The target is the Fe-S cluster assembly protein IscX from Thiofilum: MGLKCRDKQDIAIELDEAHPELNPASIKNAQLRSLVLELDDFEDEPEKLTDKALEAIRKVWLDERGML

The starting binder is a nanobody: QVQLQESGGGLVQAGGSLRLSCAASGRNIGNFTMGWYRQAPGKERELVATISSRGSTNYADSVRGRFTIARDNAKNTVYLQMNSLNPEDTAVYYCNAARRVSKIGKTYQYWGQGTQVTVSS

A model of the two together, with the target as the first chain:
């Protein structure tokens, strides 16, 4: 069972583990979308990664990194 | 990438108290389940106490009522207050940080290098 777009906290954990060197605040939505789609466990429709969904994912990723 | 550093260990007489600290860096531990484990010579590492991100605690039967785990998320630090120590508590104590990816059942774990606690009779 894979990650869906609504699984924002789990996606953020995976992003933080995969990319400890990246700053979530400085990544553009296009790159963030690519990073989410590249997660091995992401299994949802790419069109669901709207700008709104990506901003929600970014916010949770910042929290996981301790930058909120 | 969480780095954990334990401190506060040492030699103490039976019946005494020690407070261990675990300072975390690299990430905010606020969403992690934090724990203390210990390993005596010739034994397997065993769970001592855990504290969830929401503050729920769990203790090994051998330490319940004597040890208290607490977290201070503002200082990115976890503590283990150890009271009524006895020689059987002698061990290296390790801090653990765990983050579970609930949807897929994957858990990421990080360990400190340990701090020695020696309880003399």
């Amino acid at each position: 069972m894979g990650l869906k777009c609504r699984d924002k906290q789990d996606i953020a954990i995976e992003l933080d583990e995969a990319h400890p060197e990246l700053n979530p605040a400085s990544i553009k939505n296009a790159q963030l979308r690519s990073l989410v789609l590249e997660l091995d466990d992401f299994e949802d429709e790419p069109e669901k990664l709207t700008d709104k969904a990506l901003e929600a994912i970014r916010k949770v990723w910042l929290d996981e990194r301790g930058m909120l | 990438q969480v780095q954990l550093q334990e401190s506060g260990g040492g030699l103490v007489q039976a019946g005494g108290s020690l407070r261990l600290s675990c300072a975390a860096s690299g990430r905010n531990i606020g969403n992690f389940t934090m724990g203390w484990y210990r390993q005596a010579p010739g034994k397997e590492r065993e769970l001592v106490a855990t504290i969830s991100s929401r503050g729920s605690t769990n203790y090994a039967d051998s330490v319940r009522g004597r040890f208290t785990i607490a977290r201070d998320n503002a200082k990115n630090t976890v503590y283990l207050q150890m009271n009524s120590l006895n020689p059987e508590d002698t061990a290296v104590y390790y801090c653990n940080a765990a983050r579970r990816v609930s949807k897929i059942g994957k858990t990421y774990q990080y360990w400190g290098q340990g701090t020695q606690v020696t309880v003399s009779s």

Residues are numbered sequentially along each chain, not by an antibody scheme. The site is acidic. A target helix presents Asp10, Glu14, Asp16 and Glu17 around the hydrophobic Ile13, and the target's Asp7, Asp41 and Glu64 add further negative charge. The binder meets this surface mainly with CDR3, helped by CDR1. All structures and changes in binding described here come from computation, not experiment.

The first variant combines N28P, S53G, R99Q and I104T, and in predicted binding it looks like a wash. Gln99 still rests on the target's Ile13 but replaces a salt bridge to Glu64 with a hydrogen bond. Pro28 and Thr104 keep their predecessors' partners, and position 53 has no lasting contact. The starting design remains the running best.

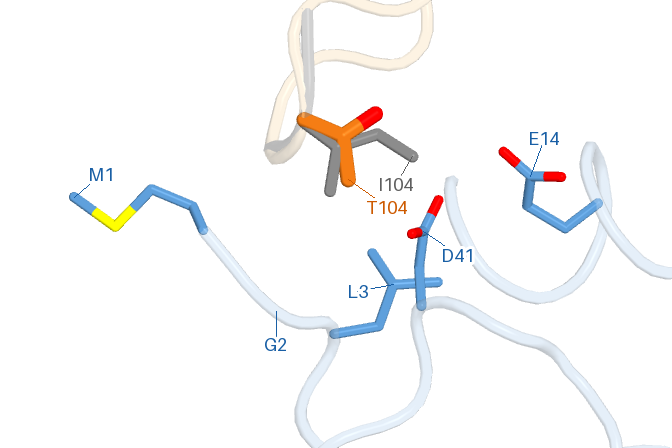
I104T near the target's Leu3 and Asp41, with the old side chain gray, the new one orange and target residues blue. The close-ups each come from a single predicted structure, whose polar contacts are dashed; a bond that most other predictions lack is treated as absent in the text.

Consider I104H with K106N: predicted affinity falls sharply. The binder's Ile104 had lain against the target's Leu3 and Asp41, while Lys106 paired with the target's Glu14 and Asp41. The variant cannot be placed reliably, so the lost positive charge is only a plausible cause.

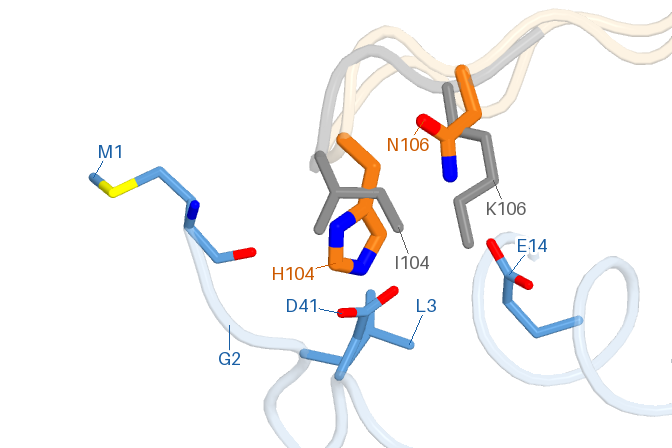
I104H and K106N beside the target's Leu3, Glu14 and Asp41.

If the binder undergoes F32D and T107V, its complex is expected to form far more readily. Neither position touches the target steadily, before or after, so direct contacts do not explain the gain. Elsewhere, Arg27 gives up its salt bridges to the target's Asp16 and Glu17, Arg99 takes over Asp16, and Asn28 bonds to the backbone of the target's Asp63. Both edits enter the running best.

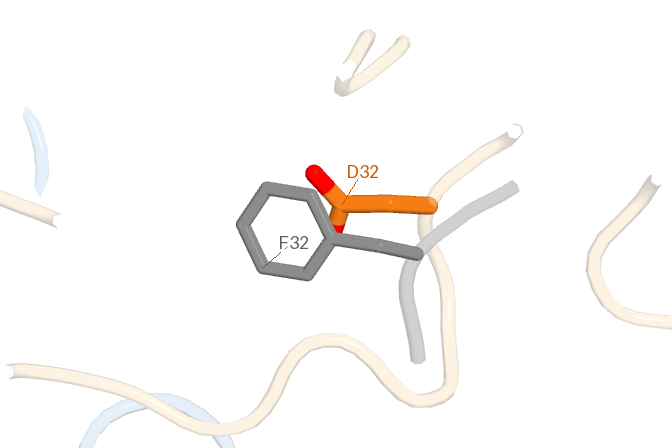
F32D, with no target residue close enough to be drawn.

The R99Y and Y108F variant looks like a long step backward in predicted binding. In the running best, Arg99 forms salt bridges with the target's Asp16, Glu17 and Glu64. Tyrosine retains some packing and a hydrogen bond to Glu17, but offers these carboxylates no countercharge. Phe108, lacking a hydroxyl, also loses the hydrogen bond to the target's Glu14. Either loss could contribute.

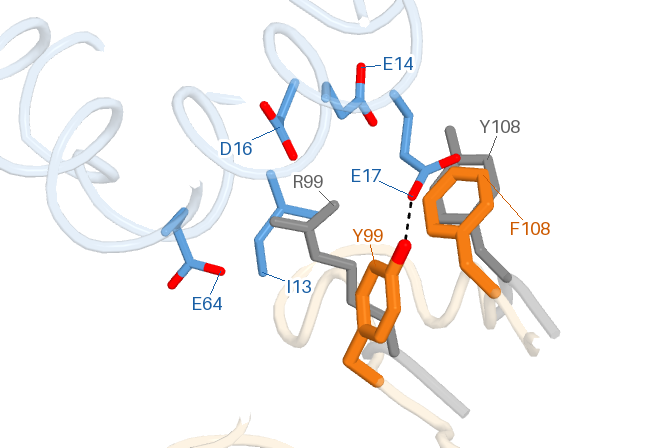
R99Y and Y108F among the target's Ile13, Glu14, Asp16, Glu17 and Glu64.

Take R27K with Y108H. Relative to the running best, computed affinity is greatly lowered. Arg27 had leaned on the target's Arg65, which lysine only grazes. His108 keeps the hydrogen bond to the target's Glu14 but loses contact with its Ile13, suggesting that poorer packing at one or both positions is costly.

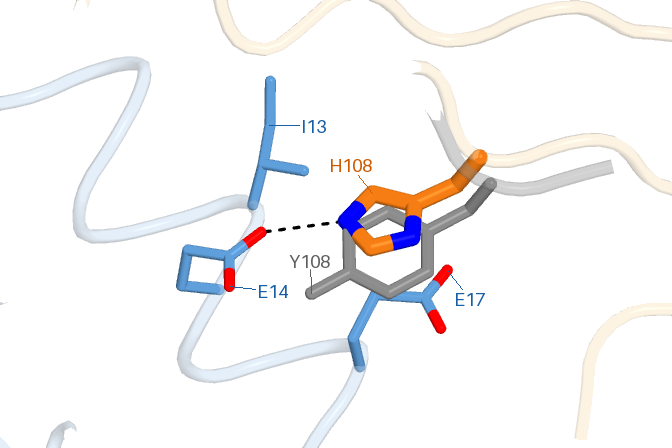
Y108H beside the target's Ile13, Glu14 and Glu17.

With N31Y, R100V, K103Y and I104R, the complex is predicted to form less readily. Tyr103 retains the backbone hydrogen bond to the target's Asp10 but forfeits lysine's salt bridge to Asp7 and its bond to the Gly2 backbone. Arg104 gains a salt bridge to the target's Asp41, apparently too little compensation. Position 31 shifts its hydrogen bond from the target's Glu64 to Asp63, and position 100 stays peripheral.

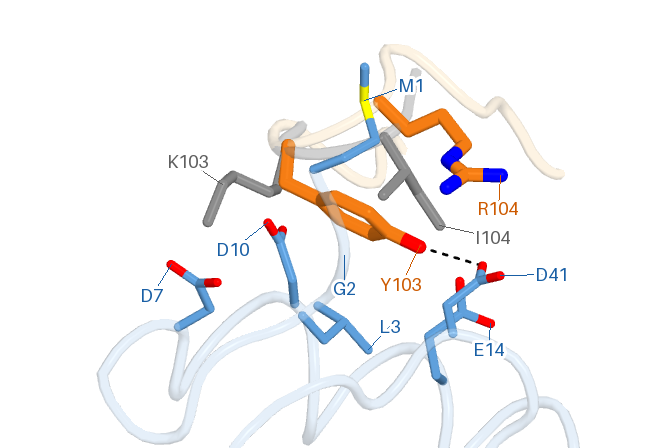
K103Y and I104R near the target's Gly2, Leu3, Asp7, Asp10 and Asp41.

The N28P and N31Y variant looks like an improvement in predicted binding. The asparagines' hydrogen bonds to the target's Asp63 and Glu64 disappear. Pro28 instead settles against the target's Arg65 and Gly66, and Tyr31 just brushes its Gln9. Farther away, the binder's Gln1 gains a backbone hydrogen bond to the target's Glu17, and Ile104 gains packing. Proline may help by stiffening CDR1, although its effect is not isolated. Both edits are carried forward.

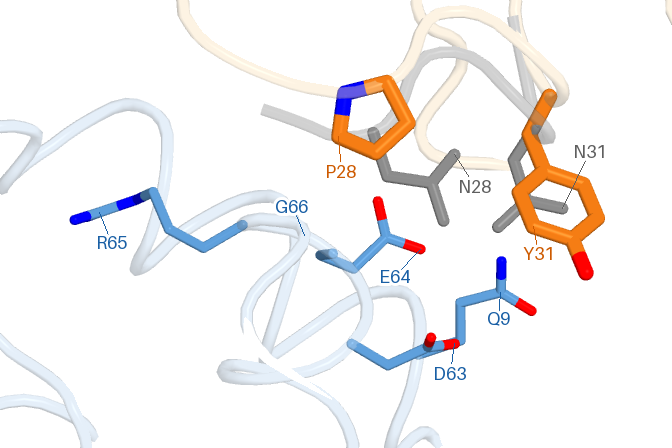
N28P and N31Y near the target's Gln9 and Asp63 through Gly66.

Consider P28Y with K103N: modelled affinity drops steeply. Tyr28 makes only glancing contact where proline had nestled. Asn103 hydrogen-bonds to the target's Asp7 and Asp10, but loses the Asp7 salt bridge and the contacts with the target's N-terminus. As with K103Y, the result is consistent with a need for lysine's reach and charge together.

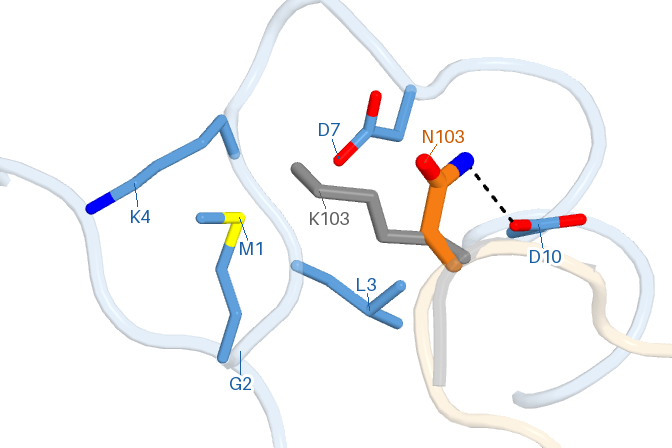
K103N beside the target's Met1, Gly2, Leu3, Asp7 and Asp10.

If the binder takes on Y108W and Y110N, the complex is expected to form less readily. Tryptophan reproduces Tyr108's contacts with the target's Glu14 and Glu17. The short Asn110, however, hardly reaches Glu17, where tyrosine supplied both packing and a hydrogen bond. That makes Y110N the likelier cause.

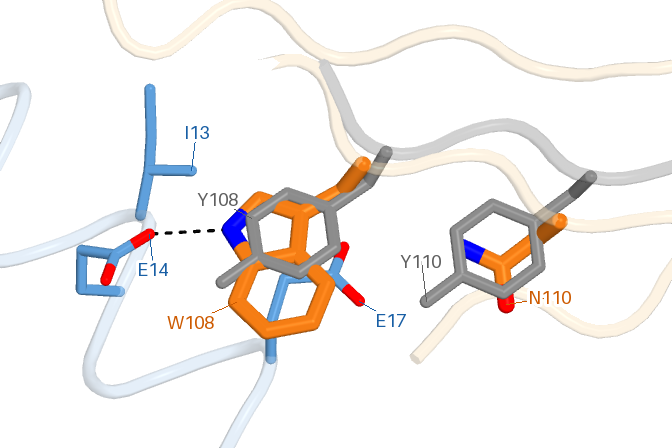
Y108W and Y110N near the target's Ile13, Glu14 and Glu17.

The R99F and S102T variant looks like a major setback for predicted binding. No dependable model of the complex emerges. Ser102 had bonded to the target's Asp10 through its backbone, which threonine could also do, so suspicion falls on exchanging Arg99 for a nonpolar ring amid acidic side chains.

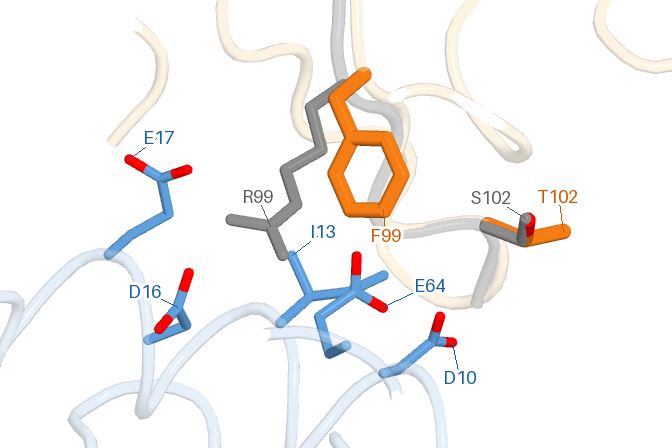
R99F and S102T with the target's Asp10, Ile13, Asp16, Glu17 and Glu64.

Take R99Y with I104V. Computed affinity lies far below that of the running best. Val104 preserves isoleucine's partners, whereas Tyr99 trades arginine's salt bridges for a hydrogen bond to the target's Asp10, and the binder's Ser102 loses its own bond to that residue. Since the earlier Gln99 variant held level, albeit in the starting background, aromatic bulk may matter as well as lost charge.

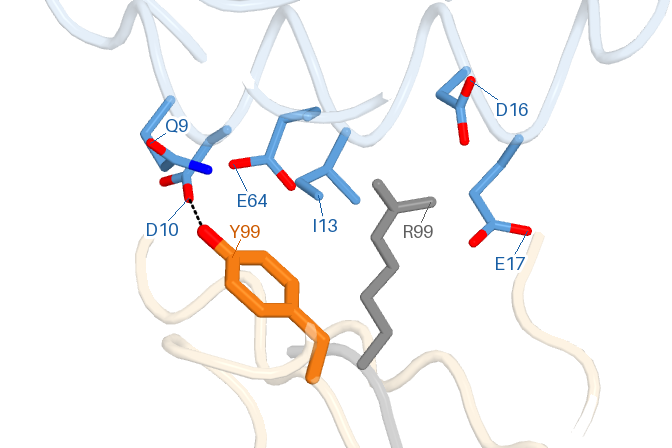
R99Y among the target's Asp10, Ile13, Asp16, Glu17 and Glu64.

With P28N and S102R, the complex is predicted to form about as readily as before. Asn28 recovers hydrogen bonds to the target's Asp63 and Glu64 in place of proline's packing. Arg102 makes the same backbone bond to the target's Asp10 as serine, and its charge finds no partner. Neither edit is kept.

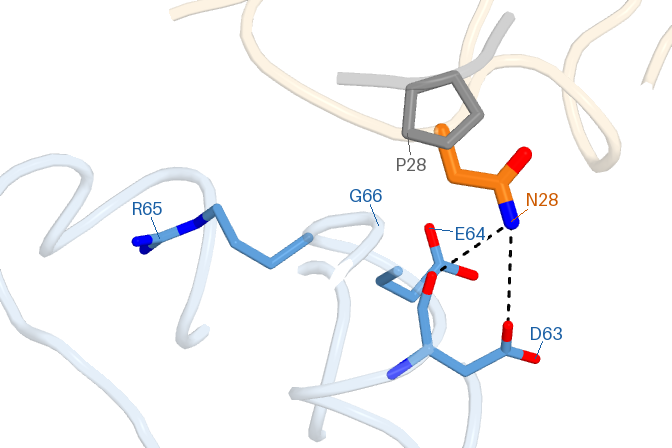
P28N beside the target's Asp63, Glu64, Arg65 and Gly66.

The variant with P28I, S102Y, I104V and Y108E looks much weaker in predicted binding. Its placement is too uncertain for new contacts to be read. One possible cause is repulsion, since Glu108 puts a negative charge where tyrosine had met the target's Glu14 and Glu17.

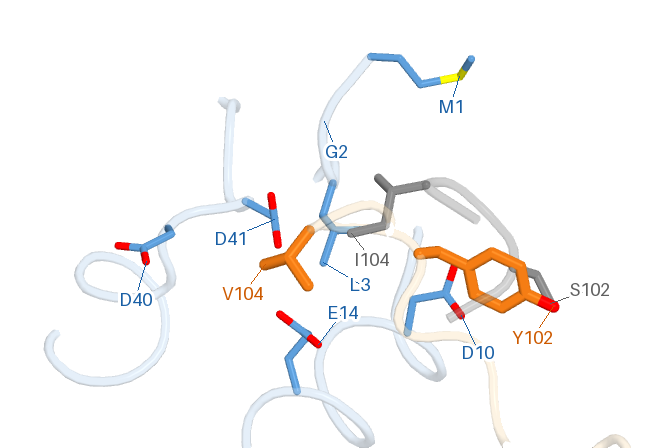
S102Y and I104V, laid onto the earlier design's pose, near the target's Gly2, Leu3, Asp10 and Asp41.

Consider P28S, Y31N, S53G and R54G together: predicted affinity rises. Ser28 forms a backbone-to-backbone hydrogen bond with the target's Glu64, and the restored Asn31 bonds to the same residue, replacing a tyrosine that had little contact. Arg27 again rests on the target's Arg65. Positions 53 and 54 in CDR2 make no steady contact before or after, so any contribution from them is probably indirect. This variant becomes the running best.

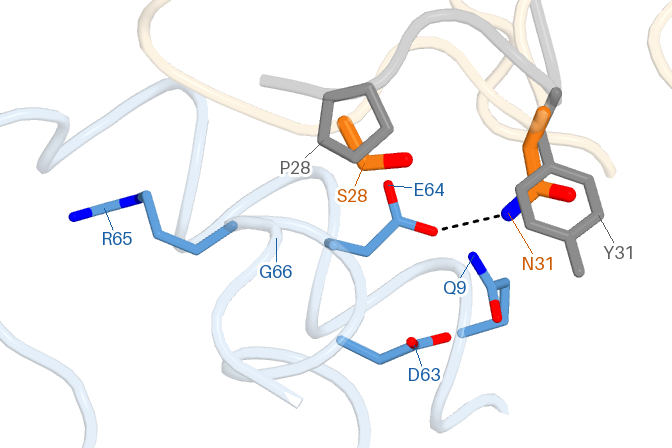
P28S and Y31N near the target's Gln9 and Asp63 through Gly66.

If the binder undergoes R27Y and I104Y, its complex is expected to form far less readily. Arg27 had lain against the target's Arg65, and Ile104 against the target's Gly2 and Asp41. Bulky rings may fit poorly there, but without a reliable structure this remains conjecture.

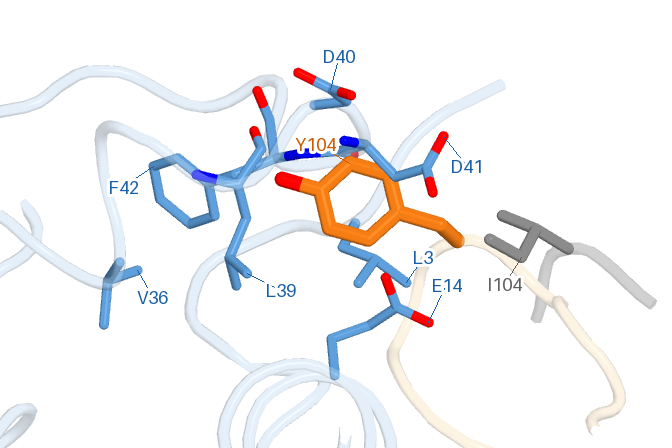
I104Y, laid onto the earlier design's pose, near the target's Leu3, Glu14, Asp41 and Phe42.

The variant with R27Y, S102D, Y108R and Y110K looks like a large step backward in predicted binding. It too has no trustworthy placement. It removes the tyrosines that hydrogen-bonded to the target's Glu14 and Glu17, and sets an aspartate near the target's Asp10. New positive charges at binder positions 108 and 110 do not rescue the combination.

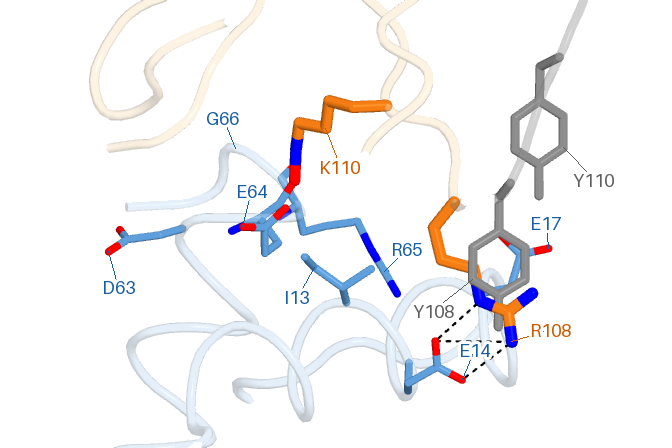
Y108R and Y110K with the target's Ile13, Glu14, Glu17 and Glu64.

The best design overall differs from the start by N28S, F32D, S53G, R54G and T107V, and is predicted to bind far better, with a confidently modelled interface: QVQLQESGGGLVQAGGSLRLSCAASGRSIGNDTMGWYRQAPGKERELVATISGGGSTNYADSVRGRFTIARDNAKNTVYLQMNSLNPEDTAVYYCNAARRVSKIGKVYQYWGQGTQVTVSS

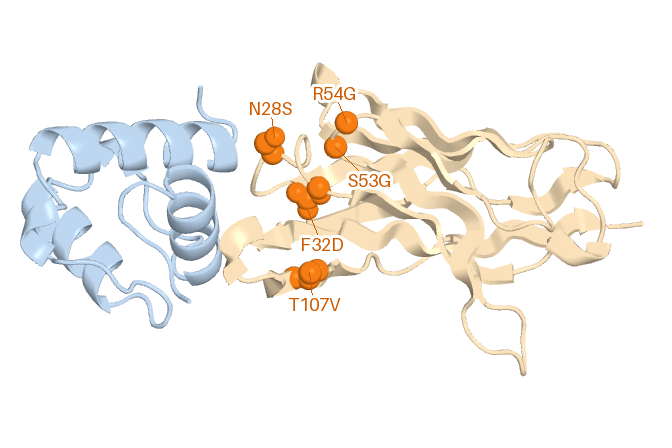
The final complex, with the target pale blue, the binder pale orange and side chains that differ from the start as orange spheres.

Against this target, the predictions favor a CDR3 with long, positively charged side chains in particular places: Arg99 facing the target's Asp16, Glu17 and Glu64, Lys103 reaching its Asp7 and N-terminus, and Lys106 between its Glu14 and Asp41. The binder's Val101 and Ile104 supply aliphatic packing, position 102 contributes through its backbone, and Tyr108 and Tyr110 offer rings and hydroxyls to the target's Glu14 and Glu17.

In CDR1, the favored design keeps Arg27 and engages the target's Glu64 with the small, polar Ser28 and Asn31, although position 28 also accommodates proline or asparagine. Asp32 and Val107 in the binder are strongly favored as a pair despite making no steady contact. Because the edits came in groups, single-position lessons remain inferences. With that caution, the predictions disfavor aromatic rings at 99 or 104, neutral replacements for Lys103 and Lys106, and the loss of Tyr108 or Tyr110, and they show no benefit from simply adding positive charge.